The target is the damage-inducible protein DinB from Maribacter.

Target sequence: MKKLVSLLCMVMAIGFAHAQENLTQSTIQGLLKGNQDQVIQLAEAFSEEQYDWRPMEGVNSVAEALLHVAGSNYFIGSKMGFAPPEEVDVMGLTKITGKKNIIAALKKSNAWVLDKVGEVESSELGSEVDFGFMKMNKLGGLLIIMEHNGEHKGQLIAYARSNNVVPPWSE

Starting minibinder sequence: MKKEELKELIKKISKYMEELFFMYMVLQDEIASSGNPDEEMIKLKKEVKEEFDKSFDIMEMLKKLIE

Structure prediction before any mutation:
Amino acid sequence: MKKLVSLLCMVMAIGFAHAQENLTQSTIQGLLKGNQDQVIQLAEAFSEEQYDWRPMEGVNSVAEALLHVAGSNYFIGSKMGFAPPEEVDVMGLTKITGKKNIIAALKKSNAWVLDKVGEVESSELGSEVDFGFMKMNKLGGLLIIMEHNGEHKGQLIAYARSNNVVPPWSE
Amino acid sequence: MKKEELKELIKKISKYMEELFFMYMVLQDEIASSGNPDEEMIKLKKEVKEEFDKSFDIMEMLKKLIE
């Protein structure tokens, strides 16, 4: 009786500790998913013709901004030690044209990086990551992925307003 | 050029292309966050992108030589 109760309590405590250990990653993952979904909704709301629109020469168009988000997911994830899927040509992303193709590429990139955020163990959050000219840790990498998607969501909202496109979640 | 020498050239160009791609992405973010982006930064982004595109085309040509 006492030994069985102790085993059950230990199993419950291990399960609870694992849930607490992953809170940071799951919280960031939830915020990232929200940003990703809104970027996709914006991407769908622009017309095929509007994909070439840019606010000024030298600044990213709608198409370029969306592909930049897709590429950045793969780049940041790879710096954190996650190889992009073999079937994905990350450096060929800038060659993709057309609304349907760009949305498909972004969805694939979003799903991949979202999954990888959830794979980072809590014991790894403090591990060093070298992004080239900037060094951070894996927690910083997770935050950059989420923040970067949010920054470009804001950019695309401004693009939508400039083109009389209502963000879909605003009706 | 021997097949192995061609493979080593492809490897070197691939590393160069990765650096250009990284520079392009960084410049895209720097310009996106600027209220009044510097014309020199816009020019650099354009030149980096053009260099990347040329290197991409050369890479594709080199890959065909080893088929």
């Amino acid at each position: 009786m006492k030994k069985l109760v102790s085993l059950l309590c230990m199993v419950m405590a291990i399960g609870f500790a694992h849930a607490q250990e992953n809170l940071t990653q799951s919280t960031i993952q939830g915020l990232l998913k929200g940003n990703q979904d809104q970027v996709i909704q914006l991407a769908e709301a622009f017309s095929e013709e509007q994909y070439d629109w840019r606010p000024m020469e030298g600044v990213n168009s709608v198409a370029e901004a969306l592909l930049h988000v897709a590429g950045s997911n793969y780049f940041i994830g790879s710096k954190m030690g996650f190889a992009p899927p073999e079937e994905v040509d990350v450096m060929g992303l800038t060659k993709i044209t057309g609304k349907k193709n760009i949305i498909a590429a972004l969805k694939k990139s979003n799903a991949w990086v979202l999954d990888k955020v959830g794979e980072v163990e809590s014991s790894e959050l403090g591990s060093e990551v070298d992004f080239g000219f900037m060094k951070m840790n894996k927690l910083g990498g997770l935050l950059i992925i989420m923040e970067h998607n949010g920054e470009h969501k804001g950019q695309l909202i401004a693009y939508a307003r400039s083109n009389n496109v209502v963000p879909p979640w605003s009706e | 050029m021997k097949k192995e020498e061609l493979k080593e050239l492809i490897k070197k160009i691939s590393k160069y292309m990765e650096e250009l791609f990284f520079m392009y992405m960084v410049l895209q973010d720097e310009i996106a966050s600027s209220g009044n982006p510097d014309e020199e930064m816009i020019k650099l982004k354009k030149e980096v992108k053009e260099e990347f595109d040329k290197s991409f085309d050369i890479m594709e040509m080199l890959k065909k030589l080893i088929e």

All structures and binding effects described here come from computational prediction, not from experiment.

## Step 1: Positions 32, 45 and 52

Mutating the starting binder with Ala32Arg/Lys45Ala/Phe52Ala greatly reduces predicted binding. Arg32, on the binder's first helix, gains a salt bridge to target Glu151 and lies against His152 and Gln155. On the second helix, however, Ala45 cannot make the lysine's hydrogen bonds to target Asn60 and the Gly58 backbone, and Ala52 gives up the ring's contact with target Met91. These losses plausibly outweigh the salt bridge, although the mutations are not tested separately. The starting design remains the template.

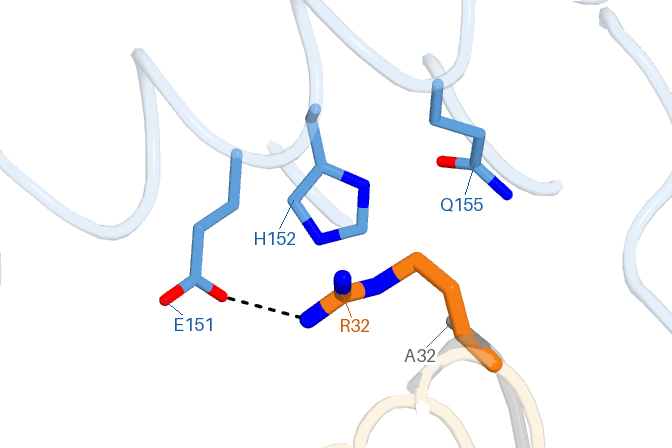
Ala32Arg beside target Glu151, His152 and Gln155, with the old side chain in gray, the new one in orange and target residues in blue. These views use one predicted model apiece and draw its polar contacts as dashes; the description keeps to bonds found in a majority of the models.

## Step 2: Positions 26 and 28

The Val26Asp/Gln28Ala variant is predicted to bind worse. Binder Gln28, in the first helix, hydrogen bonds to target Asn60 and His68, whereas alanine has no polar group and only grazes them. Position 26 makes no stable contact as either residue, so losing the glutamine is the more evident explanation. Nearby, binder Phe22 also loses target Phe133, and Met25 loses Phe75.

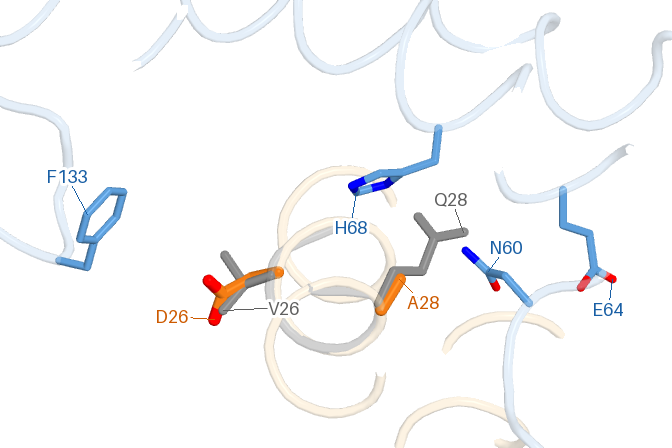
Gln28Ala and Val26Asp with target Asn60, Glu64, His68 and Phe133.

## Step 3: Positions 14 and 49

With Ser14Ala/Lys49Arg, predicted binding is essentially unchanged. Binder position 14 only brushes target Met91 in either form. Arg49, on the second helix, keeps the lysine's contact with target Thr94 and adds a hydrogen bond to its backbone. That bond brings no evident benefit, and neither mutation is kept.

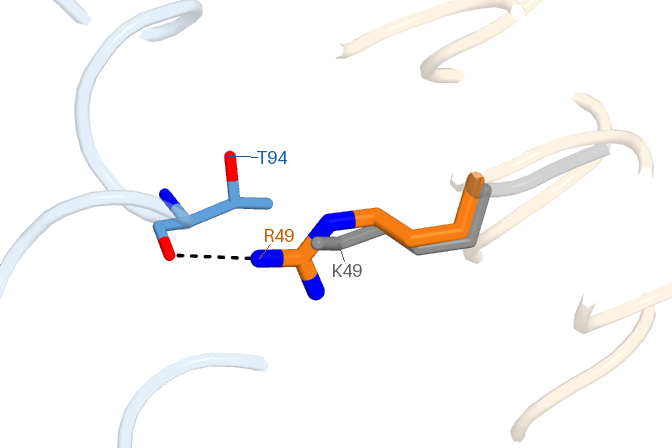
Lys49Arg next to target Thr94.

## Step 4: Positions 24, 45 and 49

Tyr24Phe/Lys45Val/Lys49Leu ranks far lower than the template. The variant cannot be placed reliably on the target, so only the old contacts offer clues. In the template, Tyr24 skims target Thr94, Lys49 rests against it, and Lys45 donates hydrogen bonds to the Gly58 backbone and Asn60. Valine cannot replace those bonds. Both variants that remove Lys45 so far fare badly, suggesting that this target loop favors a long polar side chain, though each carries other mutations.

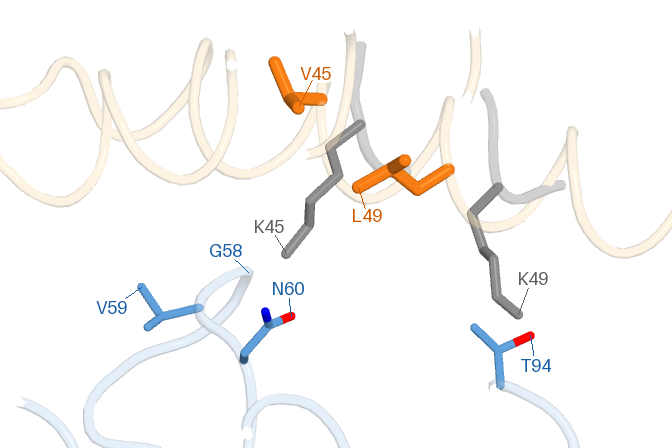
Lys45Val and Lys49Leu with target Gly58, Val59, Asn60 and Thr94.

## Step 5: Positions 28 and 29

Gln28Asn/Asp29Tyr is a much poorer predicted binder, with no dependable placement on the target. In the template, Asp29 hydrogen bonds to a cluster of target histidines, His68, His148 and His152, while Gln28 links His68 and Asn60. A bulky tyrosine is unlikely to fit where the compact carboxylate sits, and asparagine has less reach than glutamine. Either could disrupt this polar network.

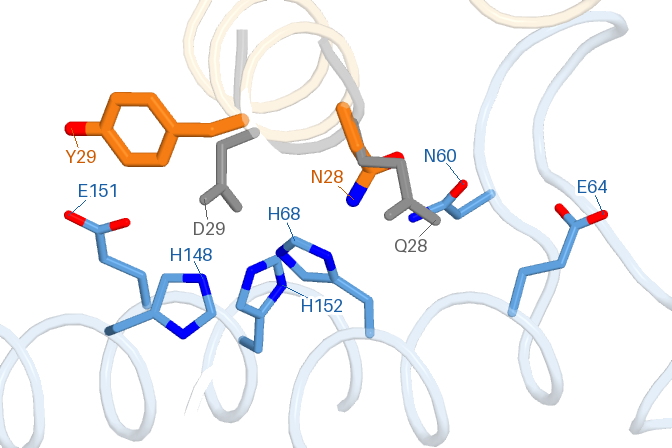
Asp29Tyr and Gln28Asn, overlaid on the template's pose, with target Asn60, Glu64, His68, His148, Glu151 and His152.

## Step 6: Positions 18 and 28

Glu18Ala/Gln28Glu leaves predicted binding about where it was. Binder Glu28 has the same length as glutamine and preserves the hydrogen bonds to target Asn60 and His68, which suggests that reach and hydrogen bonding matter more here than charge. Ala18, on the first helix, gives up most of the contact with target Met91 at no apparent cost. The template stays the same.

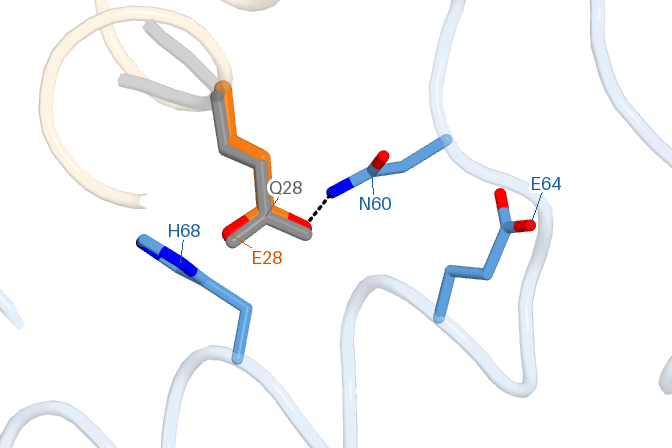
Gln28Glu among target Asn60, Glu64 and His68.

## Step 7: Positions 21, 37 and 56

Phe21Leu/Pro37Leu/Phe56Tyr has no clear effect on predicted binding. Binder Leu21 holds on to target Met91 but no longer reaches Val90. Leu37, in the loop between the binder's helices, adds target Val59 to the existing Met56 contact. Tyr56 stays against target Gly92 and Lys95, picks up Met91 and hydrogen bonds to Asp89. The gains and the loss may cancel, or each may be minor; none of the mutations is adopted.

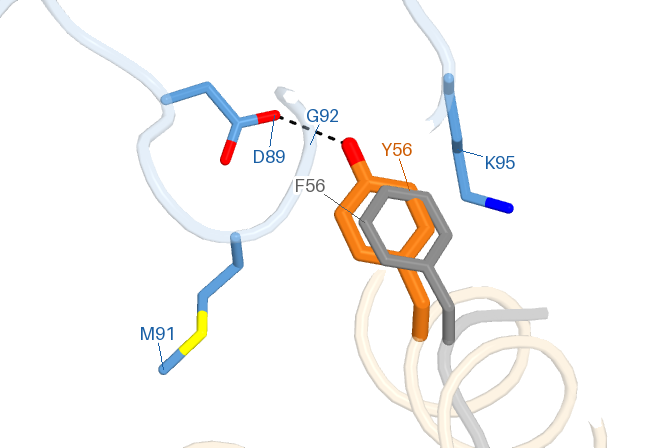
Phe56Tyr with target Asp89, Met91, Gly92 and Lys95.

## Step 8: Positions 25 and 32

Predicted binding is improved by Met25Leu/Ala32His. Binder Leu25 sits against target His68, Gly71 and Phe75 much as methionine did, though without Ser72, and its less flexible side chain may suit the shallow space over the glycine. Where Ala32 hardly reached the target, His32 lies against Glu151, His152 and Gln155 and hydrogen bonds to Glu151 and Gln155. Either mutation could be responsible, and both enter the new template.

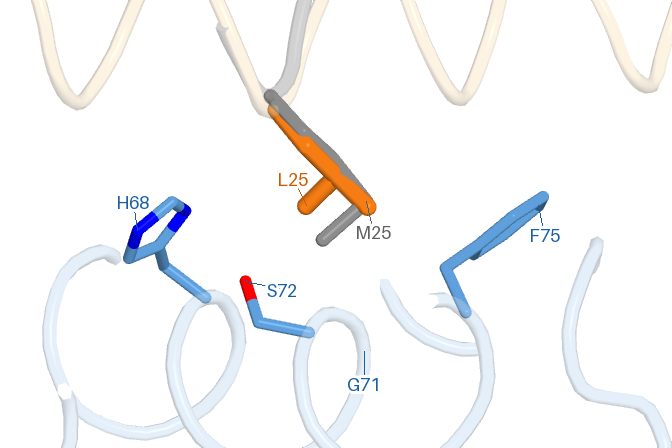
Met25Leu against target His68, Gly71, Ser72 and Phe75.

## Step 9: Positions 13 and 32

Ile13Thr/His32Asn ranks about level with the new template. Binder position 13 lies away from the interface. Asn32 loses the histidine's hydrogen bonds and only lightly meets target Val59, Asn60, His152 and Gln155, while binder Asp29 ends up near the like-charged Glu151. The contacts do not explain why this costs so little. The result hints that Leu25 contributes to the previous gain, and His32 stays in the template.

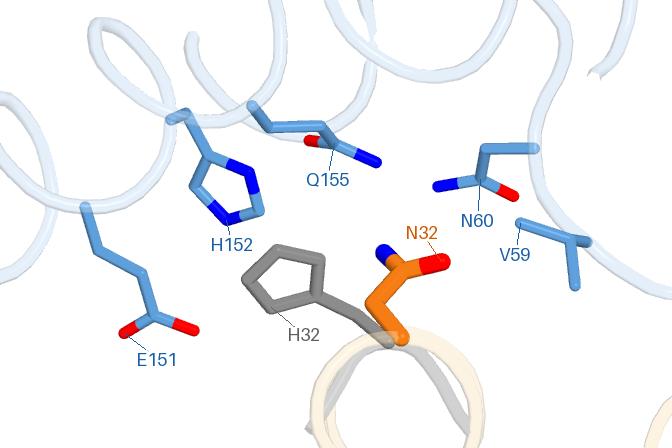
His32Asn near target Val59, Asn60, Glu151, His152 and Gln155.

## Step 10: Positions 21, 36 and 46

Phe21Tyr/Asn36Ile/Lys46Arg is predicted to bind better. Binder Tyr21 retains the phenylalanine's contacts with target Val90, Met91 and Thr94 and extends to Phe75, without a new hydrogen bond. Fuller coverage of this largely hydrophobic patch is a plausible cause. Binder positions 36, in the loop, and 46, on the second helix, make no lasting target contact before or after, but could influence the binder's own fold. All three mutations are carried forward.

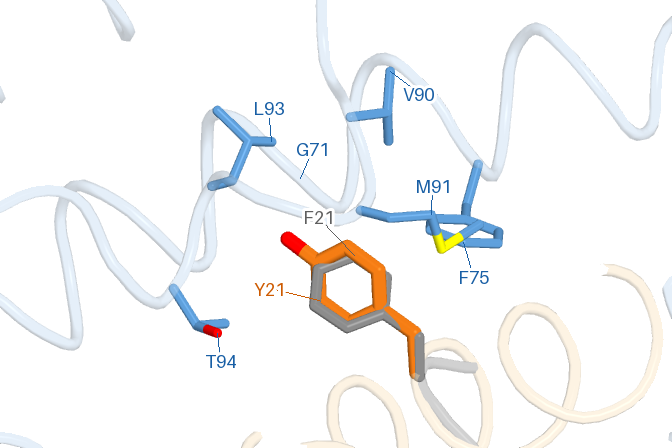
Phe21Tyr with target Gly71, Phe75, Val90, Met91, Leu93 and Thr94.

## Step 11: Positions 52 and 65

Predicted binding holds steady with Phe52Leu/Leu65Met. Binder Leu52 makes only glancing contact with target Met91, which the phenylalanine lay against, and position 65 is off the interface. Neighboring contacts shift: binder Tyr24 settles against target Thr94, and Asp53 trades its salt bridge with Lys95 for a hydrogen bond to Thr94. An aromatic ring at 52 thus seems dispensable, at least when leucine replaces it. The template is retained.

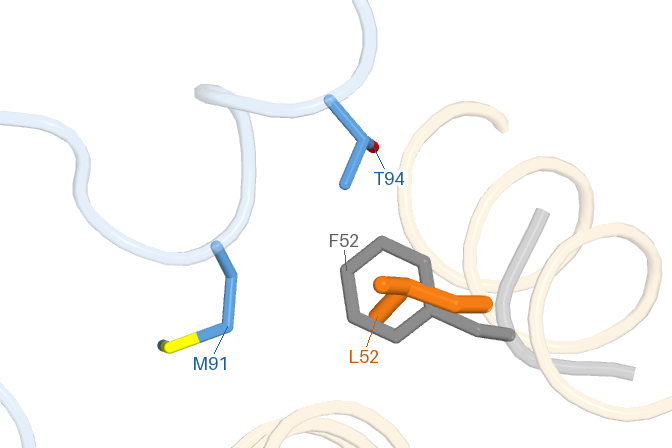
Phe52Leu beside target Met91 and Thr94.

## Step 12: Positions 21 and 25

Tyr21His/Leu25Ile is predicted to impair binding. The smaller, more polar His21 keeps only target Met91, losing Phe75, Val90 and Thr94. Ile25 still meets target His68 and Phe75 but loses Gly71, perhaps because its branch lies closer to the backbone than leucine's. Both mutations thin the hydrophobic contact made by the middle of the binder's first helix, and their shares of the loss cannot be separated.

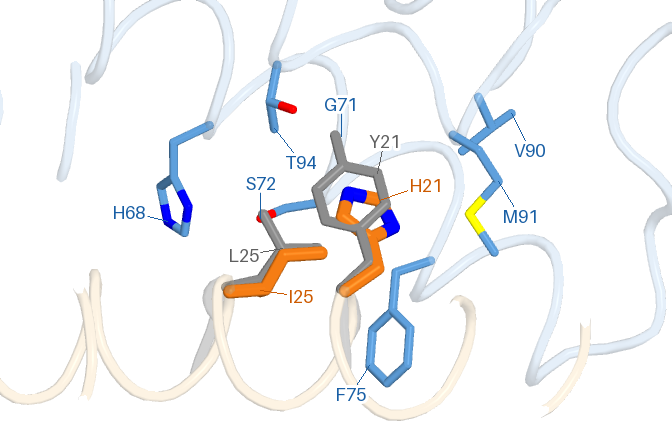
Tyr21His and Leu25Ile with target His68, Gly71, Ser72, Phe75, Val90, Met91 and Thr94.

## Step 13: Positions 28 and 29

Predicted binding is reduced with Gln28Glu/Asp29Ser. Binder Glu28 again maintains the hydrogen bonds to target Asn60 and His68, as it did without apparent penalty in step 6. Ser29 still bonds to His68 but loses His148 and His152. The serine is therefore the likelier cause: a short, neutral hydroxyl cannot span the histidine cluster as a carboxylate does.

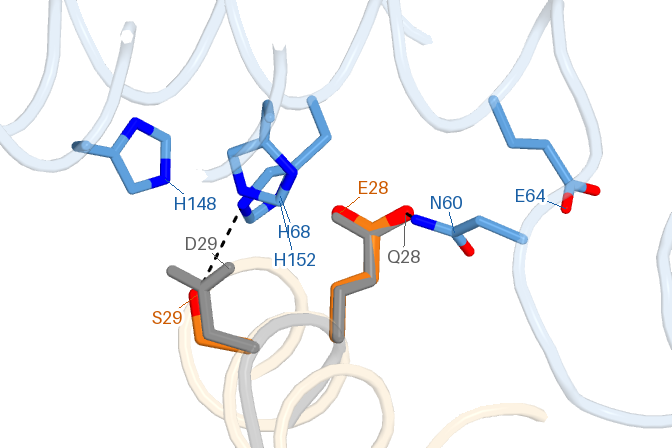
Gln28Glu and Asp29Ser with target Asn60, Glu64, His68, His148 and His152.

## Step 14: Positions 22 and 53

Phe22Leu/Asp53Val ranks lower than the template. Binder Leu22 remains between target Phe75 and Phe133 but loses Lys79 and can no longer offer ring-to-ring contact. Val53 forfeits the salt bridge to target Lys95, which binder Asp57 takes over. Binder Tyr21 and Lys49 also slip off target Val90 and Thr94, respectively. Since the salt bridge is replaced, looser packing may be the main cost, but either mutation could produce it.

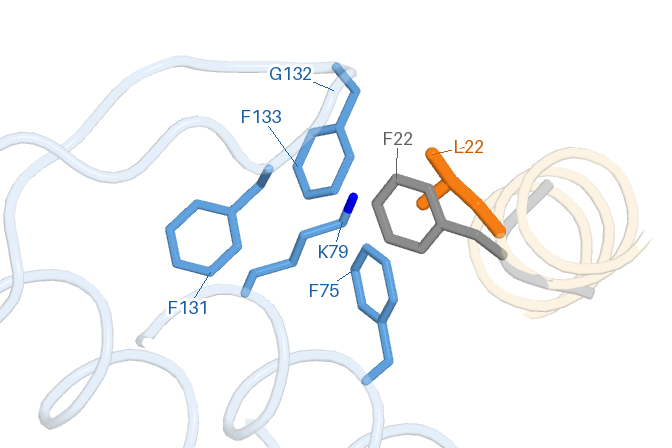
Phe22Leu with target Phe75, Lys79, Phe131, Gly132 and Phe133.

## Step 15: Positions 26, 32 and 53

Val26Arg/His32Phe/Asp53Ser makes a poorer predicted binder. Arg26 touches target Phe133, as valine does in this template. Phe32 covers the same target residues as histidine but cannot hydrogen bond to Glu151, leaving a nonpolar ring against a charged group. Ser53 loses the salt bridge to target Lys95. As in step 14, replacing Asp53 coincides with Tyr21 leaving target Val90 and Lys49 leaving Thr94, so the aspartate may help seat this side of the binder.

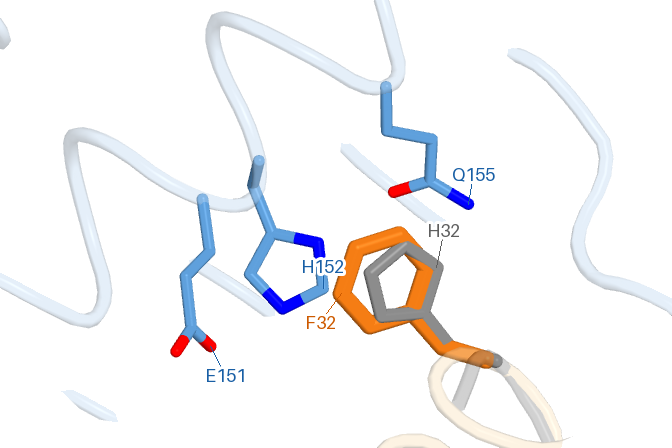
His32Phe facing target Glu151, His152 and Gln155.

## Step 16: Positions 6, 14 and 28

Leu6Val/Ser14Thr/Gln28Glu is predicted to bind about as well as the template and is not adopted. Binder positions 6 and 14, early in the first helix, make no steady contact with the target. Glu28 once more preserves the bonds to target Asn60 and His68. This second neutral result for glutamate strengthens the case that Asp29Ser causes the decline in step 13.

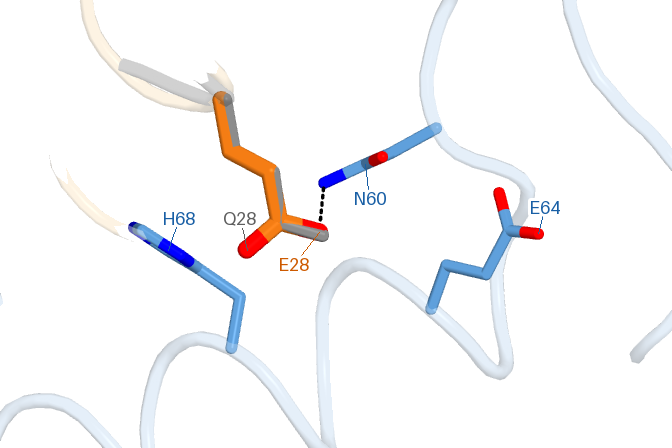
Gln28Glu with target Asn60, Glu64 and His68.

## Step 17: Positions 21, 42 and 49

With Tyr21Phe/Ile42Arg/Lys49Gln, the binder ranks lower. Phe21 keeps target Val90 and Thr94 but shifts from Phe75 and Met91 toward Gly71 and Leu93. Arg42 lies against target Gly58, as isoleucine did, while Gln49 loses Thr94. Binder Phe56 also comes away from target Met91 and Gly92. The result is consistent with a benefit from Tyr21, although the other mutations prevent a clean test.

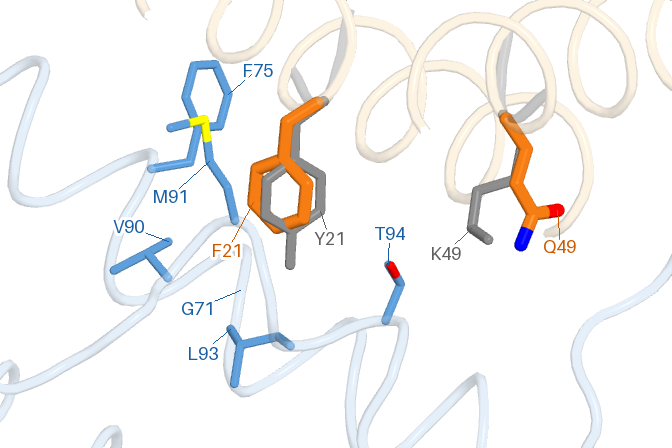
Tyr21Phe and Lys49Gln with target Gly71, Phe75, Val90, Met91, Leu93 and Thr94.

## Step 18: Positions 25 and 31

Leu25Asn/Ile31Asn sharply reduces predicted binding. Binder Asn25 hydrogen bonds to target His68 but abandons Gly71 and Phe75. Asn31, late in the first helix, exchanges hydrophobic contact with target Val59 for a hydrogen bond to the Gly58 backbone. The new bonds are probably poor compensation, because the amides must shed water to make them and the nonpolar target surfaces lose their cover.

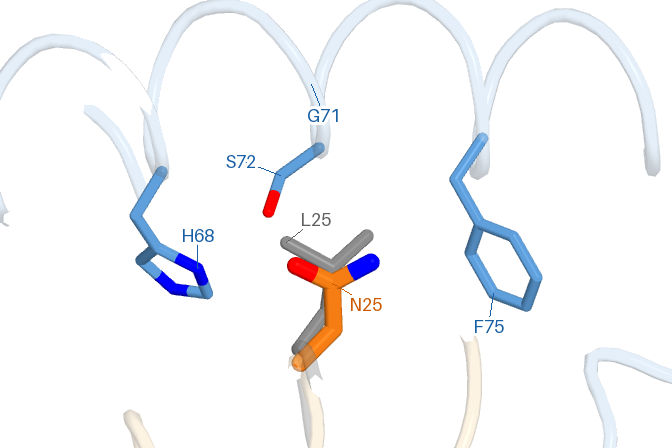
Leu25Asn beside target His68, Gly71, Ser72 and Phe75.

## Step 19: Positions 23 and 59

Met23Glu/Met59Arg is predicted to improve binding. Binder Met59, toward the end of the second helix, made no stable target contact, whereas Arg59 forms a salt bridge with Asp89 in a target loop. Position 23 stays off the interface. The salt bridge is the most visible explanation, although Glu23 may help indirectly, and the gain comes despite binder Lys49 now lying near the like-charged target Lys95. Both mutations are kept.

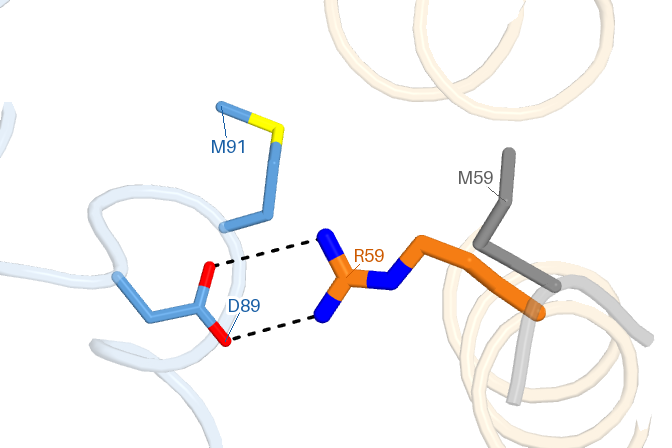
Met59Arg with target Asp89 and Met91.

## The final design and what the target favors

The best design overall is the step 19 variant, which differs from the start by Phe21Tyr/Met23Glu/Leu25 in place of methionine, together with Ala32His/Asn36Ile/Lys46Arg/Met59Arg. It is predicted to bind far better than the starting design, and its interface is modelled with confidence.

Final sequence: MKKEELKELIKKISKYMEELYFEYLVLQDEIHSSGIPDEEMIKLKREVKEEFDKSFDIREMLKKLIE

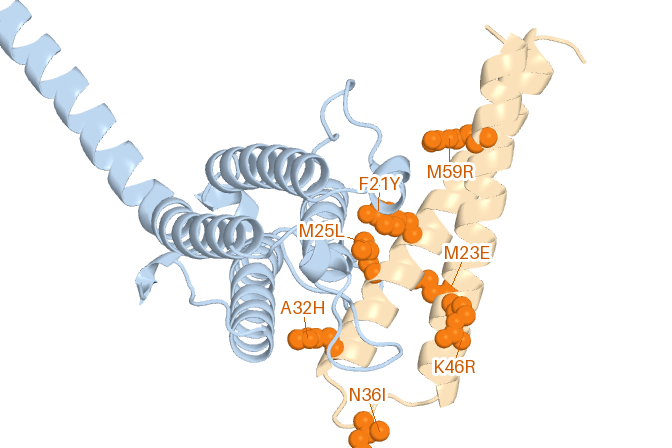
The final complex, with the target in pale blue, the binder in pale orange and the side chains that differ from the start as orange spheres.

The predictions favor a first helix that pairs a polar anchor with a hydrophobic face. The anchor is binder Asp29, bonded to target His68, His148 and His152, with glutamine or glutamate at 28 reaching Asn60 and His68. Variants that shorten residue 28 or replace the aspartate all rank lower. Histidine at 32 complements target Glu151 and Gln155, although asparagine appears tolerated.

On the hydrophobic face, the favored binder residues are Tyr21 over target Val90, Met91 and Thr94, Phe22 against Phe75 and Phe133, Leu25 against His68 and Phe75, and Ile31 against Val59. Polar replacements such as His21, Asn25 and Asn31 are best avoided, even when they add hydrogen bonds.

Along the second helix, the predictions favor keeping Lys45 toward the target's Gly58 backbone, lysine or arginine at 49 beside Thr94, Asp53 opposite Lys95 and Arg59 opposite Asp89. Stripping these polar groups accompanies poorer predicted binding wherever it is tried, while Leu52 and Tyr56 appear acceptable near target Met91. Because every step combines mutations, these preferences are inferences, best supported where several variants agree, as they do at binder positions 28 and 29.